# Editing a nanobody against the toxin RelE

The target was RelE, an addiction module toxin from Alphaproteobacteria; the sequence used may represent one domain.

Target sequence: MDEPSELHSVCELKSFRNAAFASGLDEQDISLIVDILSKNPQAGDVMQGTGGCRKLRFAKKGTGKSGGYRTITFYGGSDLPVFLLTVFGKSEKANLTKAERNKLAGLTKIITDSYRGRVVKVGTGT

The site combined an N-terminal strand and loop, a central loop and strand, and a C-terminal helix.

Starting nanobody: QVQLQESGGGLEQAGDSLRLSCAASGLTPGLNVIGWFRQAPGKEREFVAYIIWNLDATYYTNSVKGRFTISRDNAKNTVYLQMNSLKPEDTAVYYCARAVRVGQFRRAEDYDYWGQGTQVTVSS

The predicted pose of the binder on its target:
Amino acid sequence: MDEPSELHSVCELKSFRNAAFASGLDEQDISLIVDILSKNPQAGDVMQGTGGCRKLRFAKKGTGKSGGYRTITFYGGSDLPVFLLTVFGKSEKANLTKAERNKLAGLTKIITDSYRGRVVKVGTGT
Amino acid sequence: QVQLQESGGGLEQAGDSLRLSCAASGLTPGLNVIGWFRQAPGKEREFVAYIIWNLDATYYTNSVKGRFTISRDNAKNTVYLQMNSLKPEDTAVYYCARAVRVGQFRRAEDYDYWGQGTQVTVSS
């Protein structure tokens, strides 16, 4: 009865953790992001050109930076963890460049290929 | 052939640190998820943490987050579980396991291969 069976696994990539700490976020901030996504893994808006990544806005209380933060996530399906890929402050950058979006698309492809296998998508019966 | 061998268990006092190792062989290209579970006497095996090898992505159960760290060493094909600030409640046999199927990786049935286990005992 106390098992949170509807909560979703939220995996933190090293790139996410490095970006979070570089932006001044701490473990408590990361825990809040994780809690949001474990309850709503599809939170945020889909970003074009990224292979299905989403941008989730959040604000840190008492921050010296103007504006909030943007967490970049990937939800590949109900049978997979949601992945925290990176994070940045709005004062740090307003938007991702095309090159950054292409890197995200590459990363989502690596995740998808690692989990589901490219061979299965080819449709051979063997 | 996939084989998993845990080591590093022992008897510790509360507040101490201990590092467990999981030597893995037969890892394949692509997805390799290595998890740690623990089983206290009379209890079910419970999830502790996992690492997705090729992504260096981690997840921890709440009771160990901030105290335990899972990491990998590519050169040694080894996963570590660093256990700091040990409590008597951490007393258990610790198992490493490998998943090759998609899943949330928090349940024992998500894992296909298991080590023999290593005993960790924490006295107050």

Both chains were numbered sequentially, without an antibody numbering scheme. Initially, the nanobody's CDR2 lay along target S9–K14 and against hydrophobic F83, I111 and Y115, while CDR3 hydrogen-bonded to the target loops around S9 and D79. All structures, and every gain or loss in binding, were computed rather than measured.

## 1. T58L and G103R

The first variant replaced binder T58 in CDR2 and G103 in CDR3, whose backbones hydrogen-bonded to those of target E12 and D79, respectively. Predicted binding was weaker, and the starting design remained the running best. No reliable pose emerged to show which larger side chain was responsible.

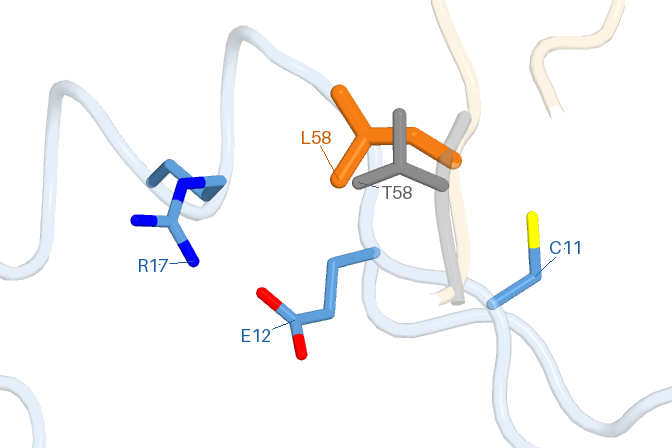
T58L near target C11, E12 and R17, with the old side chain gray, the new one orange and target residues blue. Only one of the repeated predictions is pictured each time, with dashes for its possible hydrogen bonds; the description keeps to bonds found in a majority of the models.

## 2. L55M

Binder L55 in CDR2, which rested against target F83 and I111, became methionine. The modelled interaction got much weaker. The variant could not be placed confidently, but this hydrophobic patch may suit branched leucine better than a longer, more flexible chain.

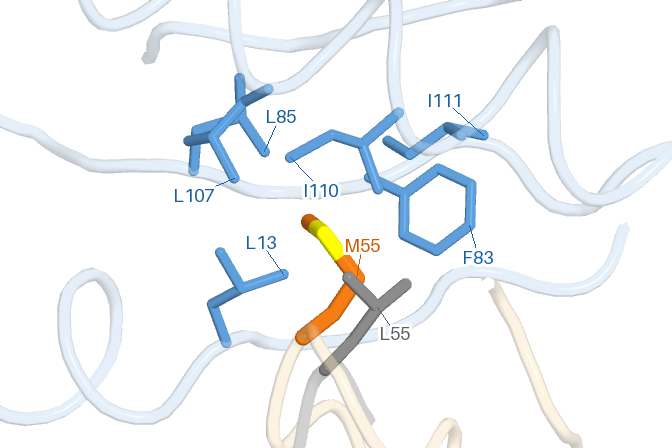
L55M beside target L13, F83, L107 and I111.

## 3. L55N

The same leucine, in contact with target F83 and I111, was next changed to asparagine. Predicted affinity was far lower, so L55 stayed. The pose was uncertain, though a polar amide would plausibly lose hydration here without finding hydrogen-bond partners.

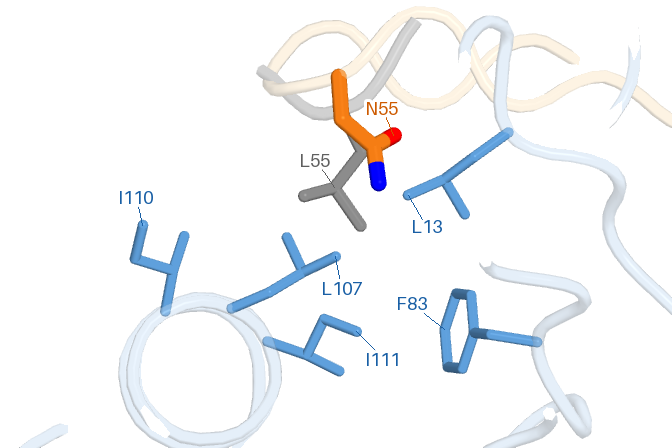
L55N overlaid on the earlier pose, near target L13, F83 and I111.

## 4. A57V and G103R

These edits altered binder A57 in CDR2, which touched target L13, and G103, the backbone partner of target D79. Together they were predicted to weaken binding greatly. No dependable geometry was obtained. Valine may have crowded the target strand, but its effect was not separated from arginine's.

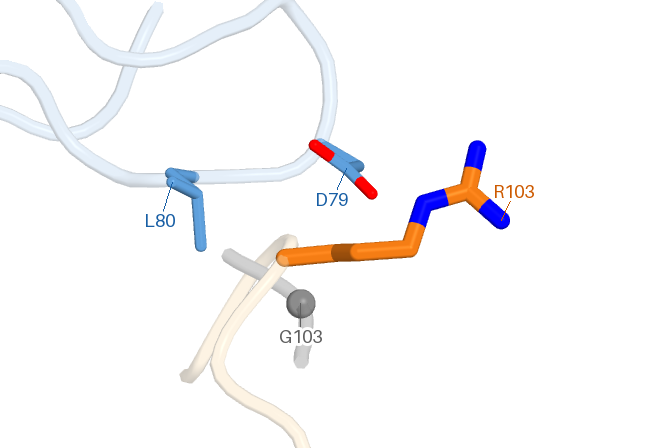
G103R overlaid on the earlier pose, near target D79 and L80.

## 5. V102L and Q104P

Two CDR3 residues changed: V102, which lay against target D79, L80 and Y115, and Q104, which touched target H8 and hydrogen-bonded to S9, S78 and L80. Predicted binding was much weaker, and the binding mode was unresolved. Proline has neither a side-chain amide nor a backbone NH, so it probably disrupted those bonds, although leucine's bulk could also have mattered.

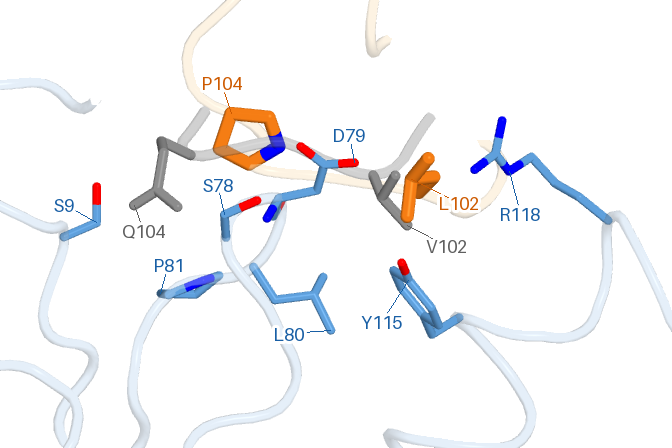
Q104P and V102L among target S9, S78, D79, L80 and Y115.

## 6. I52L and R106P

Binder I52 in CDR2 contacted target F83 and Y115, while R106 in CDR3 hydrogen-bonded to target S9 and the L7 backbone. With leucine and proline in their places, predicted affinity was far higher, and this variant became the running best.

L52 kept both aromatic contacts and added target C11, whereas P106 only grazed S9. Target Y115 gained a hydrogen bond from binder N54 and packing from N54 and L55, but lost L31. Binder L55 left target F83, and G103 lost its bond to target D79. Better hydrophobic fit, a stiffer CDR3, or both may have outweighed the lost bonds.

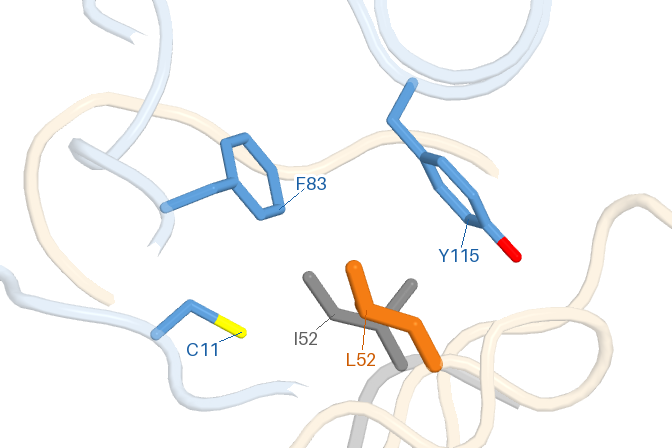
I52L beside target C11, F83 and Y115.

## 7. A57H and R101Y

Aromatic side chains replaced binder A57, next to target L13, and CDR3 residue R101, next to target G117. The modelled interaction got far weaker, with no trustworthy pose. As with A57V, crowding at position 57 was plausible, but neither edit there was tested alone.

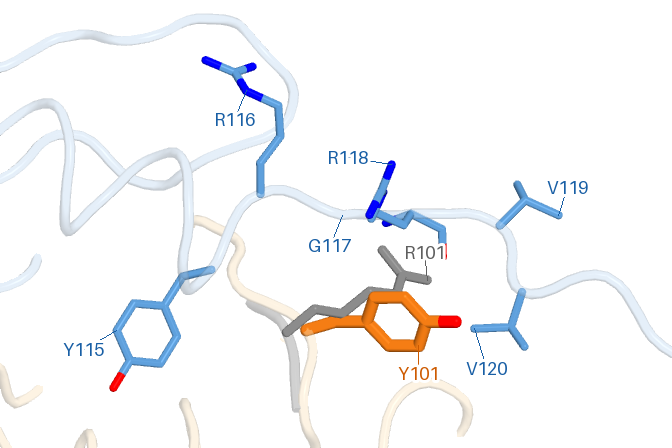
R101Y overlaid on the earlier pose, near target Y115, R116 and G117.

## 8. L52I and Q104D

This variant reverted binder L52, which contacted target C11, F83 and Y115, and placed aspartate at Q104, then hydrogen-bonded to target H8 and S9. Predicted binding was much weaker, so both edits were dropped.

I52 touched only F83, and D104 kept its backbone bonds to S9 but lost the bond to H8. Target Y115 exchanged binder V33 and N54 for L31 and R101, while binder L55 regained F83. Poorer packing by β-branched isoleucine, or a carboxylate near acidic target D79, could explain the loss.

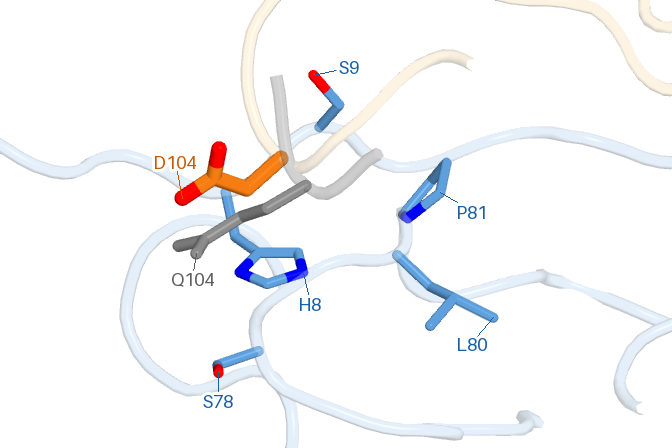
Q104D among target H8, S9, S78 and L80.

## 9. Y59F and G103R

Binder Y59 in CDR2, lying against target S9 and V10, lost its hydroxyl, while G103, which brushed target D79, L80 and P81, became arginine. The pair was predicted to strengthen binding and was carried forward.

F59 retained both contacts, and R103 only skimmed D79 and P81. Binder Q104 gained a backbone bond with target D79 and contact with L80, whereas binder D56 lost its salt bridge to target K14 and binder F105 left target L7. CDR3 may have settled more favorably, but neither edit could be credited alone. Arginine at 103, part of two earlier losses, was at least tolerated in this setting.

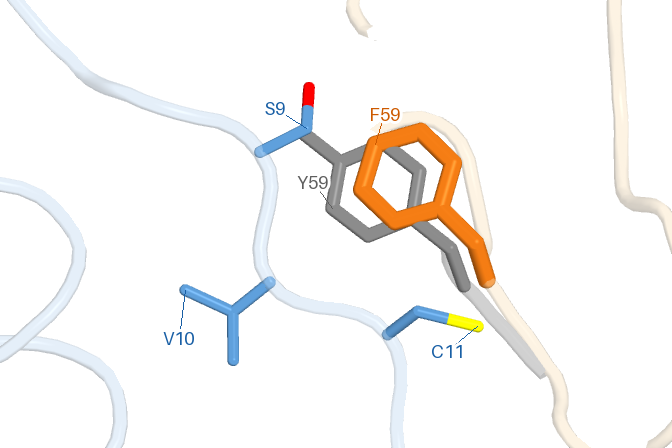
Y59F beside target S9, V10 and C11.

## 10. Q104N

Binder Q104 touched target H8, D79 and L80, with its backbone bonded to S9 and D79. When it was shortened to asparagine, predicted affinity was higher, giving a new running best. N104 preserved those backbone bonds and added hydrogen bonds to target H8, S9 and the backbones of S9 and S78. Removing one methylene apparently positioned the amide better between the two loops.

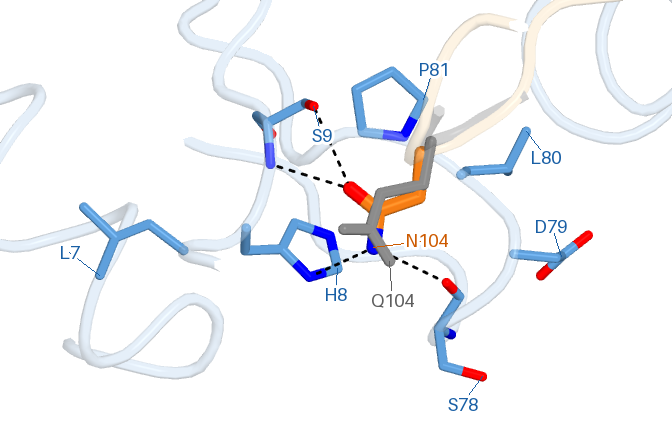
Q104N among target H8, S9, S78, D79 and L80.

## 11. P106G

Glycine replaced binder P106, which had only marginal contact with target S9. The modelled interaction got much weaker, and no clear pose was found. So slight a contact could hardly explain this, suggesting that proline restrained CDR3 in a way flexible glycine could not.

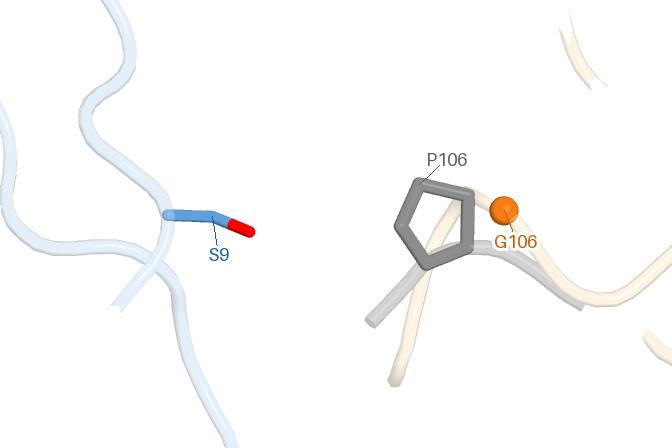
P106G overlaid on the earlier pose, near target S9.

## 12. L55R

Binder L55, now set against target I111 and Y115, became arginine. Predicted binding was far weaker. Although the complex could not be modelled reliably, a long, charged chain probably suited this nonpolar surface poorly. Together with methionine and asparagine, it suggested that both shape and hydrophobicity mattered.

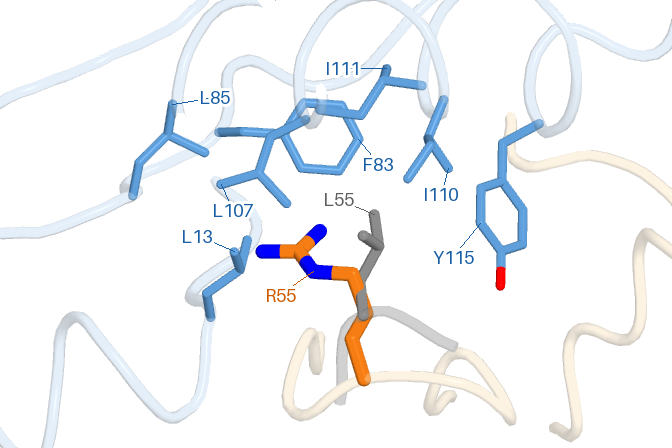
L55R overlaid on the earlier pose, near target F83, I111 and Y115.

## 13. V102M and N104W

These edits enlarged binder V102, which contacted target P81 and Y115 and shared a backbone bond with Y115, and N104, which bridged the target loops. Predicted affinity was much lower, and the variant's placement was uncertain. Tryptophan was unlikely to reproduce asparagine's hydrogen bonds, though methionine may have contributed.

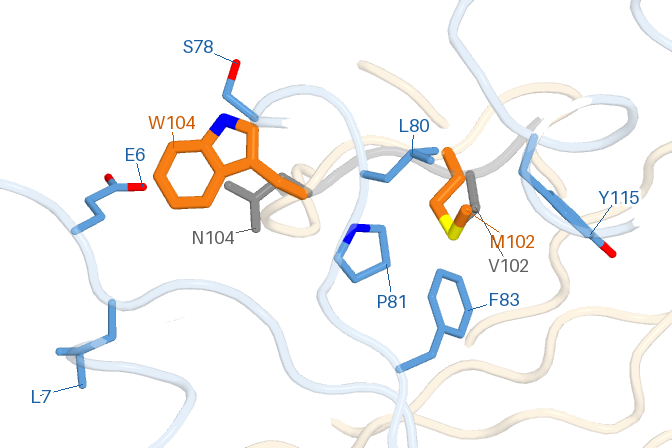
N104W and V102M among target S78, L80, P81 and Y115.

## 14. L52A

Binder L52, seated against target F83 and Y115, was trimmed to alanine. This was predicted to weaken binding sharply. A52 made no persistent contact, binder V33 lost target Y115, and binder R101 lost target R116. Leucine's bulk therefore seemed to support packing beyond its own position.

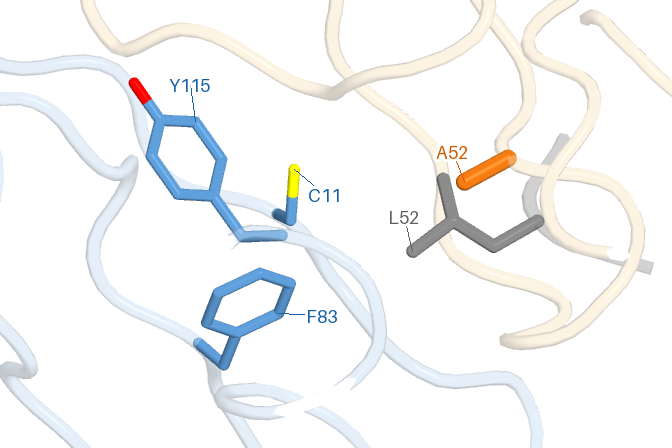
L52A beside target C11, F83 and Y115.

## 15. R101L and N104E

Leucine replaced binder R101, which touched target R116 and bonded to its backbone, and glutamate replaced N104, the partner of target H8, S9, S78 and D79. The modelled interaction got far weaker, and neither edit was kept. L101 had no stable contact, while E104 retained only its backbone bonds to S9 and D79. Lost side-chain bonds at either position, perhaps with repulsion from target D79, were the likely cause.

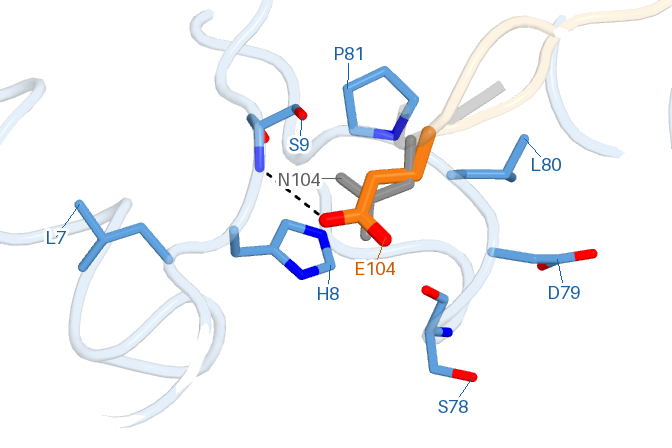
N104E among target H8, S9, S78, D79 and L80.

## The best design

The best design was variant 10, carrying I52L, Y59F, G103R, Q104N and R106P. Its predicted binding was far stronger than the starting design's, and its interface was modelled with confidence.

Final nanobody: QVQLQESGGGLEQAGDSLRLSCAASGLTPGLNVIGWFRQAPGKEREFVAYILWNLDATFYTNSVKGRFTISRDNAKNTVYLQMNSLKPEDTAVYYCARAVRVRNFPRAEDYDYWGQGTQVTVSS

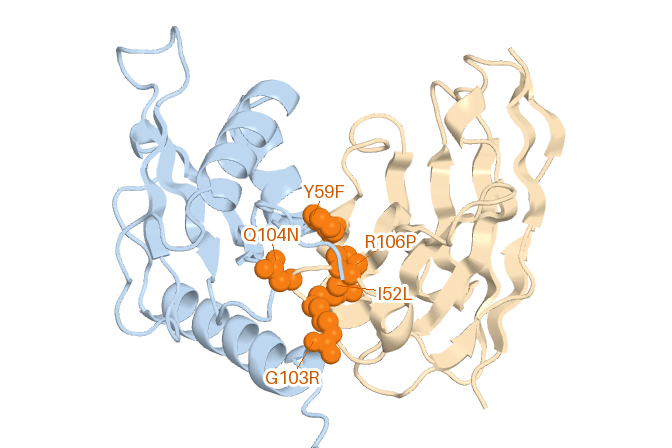
The final complex, with the target pale blue, the binder pale orange and side chains that differ from the start as orange spheres.

## What the target wants from a binder

The predictions favored leucine at binder positions 52 and 55, covering target F83, I111 and Y115, while the backbones of binder D56 and T58 paired with target K14 and E12. In CDR3, they favored a short, neutral amide at 104 to link the target loops, and proline at 106, probably for rigidity. Support for small A57, compact V102, hydrogen-bonding R101, and F59 with R103 came only from paired edits.

The predictions disfavored alanine at 52, polar, charged or more flexible replacements at 55, and glycine at 106. Acidic residues, tryptophan and proline at 104 also accompanied much lower predicted affinity, although always alongside a second edit.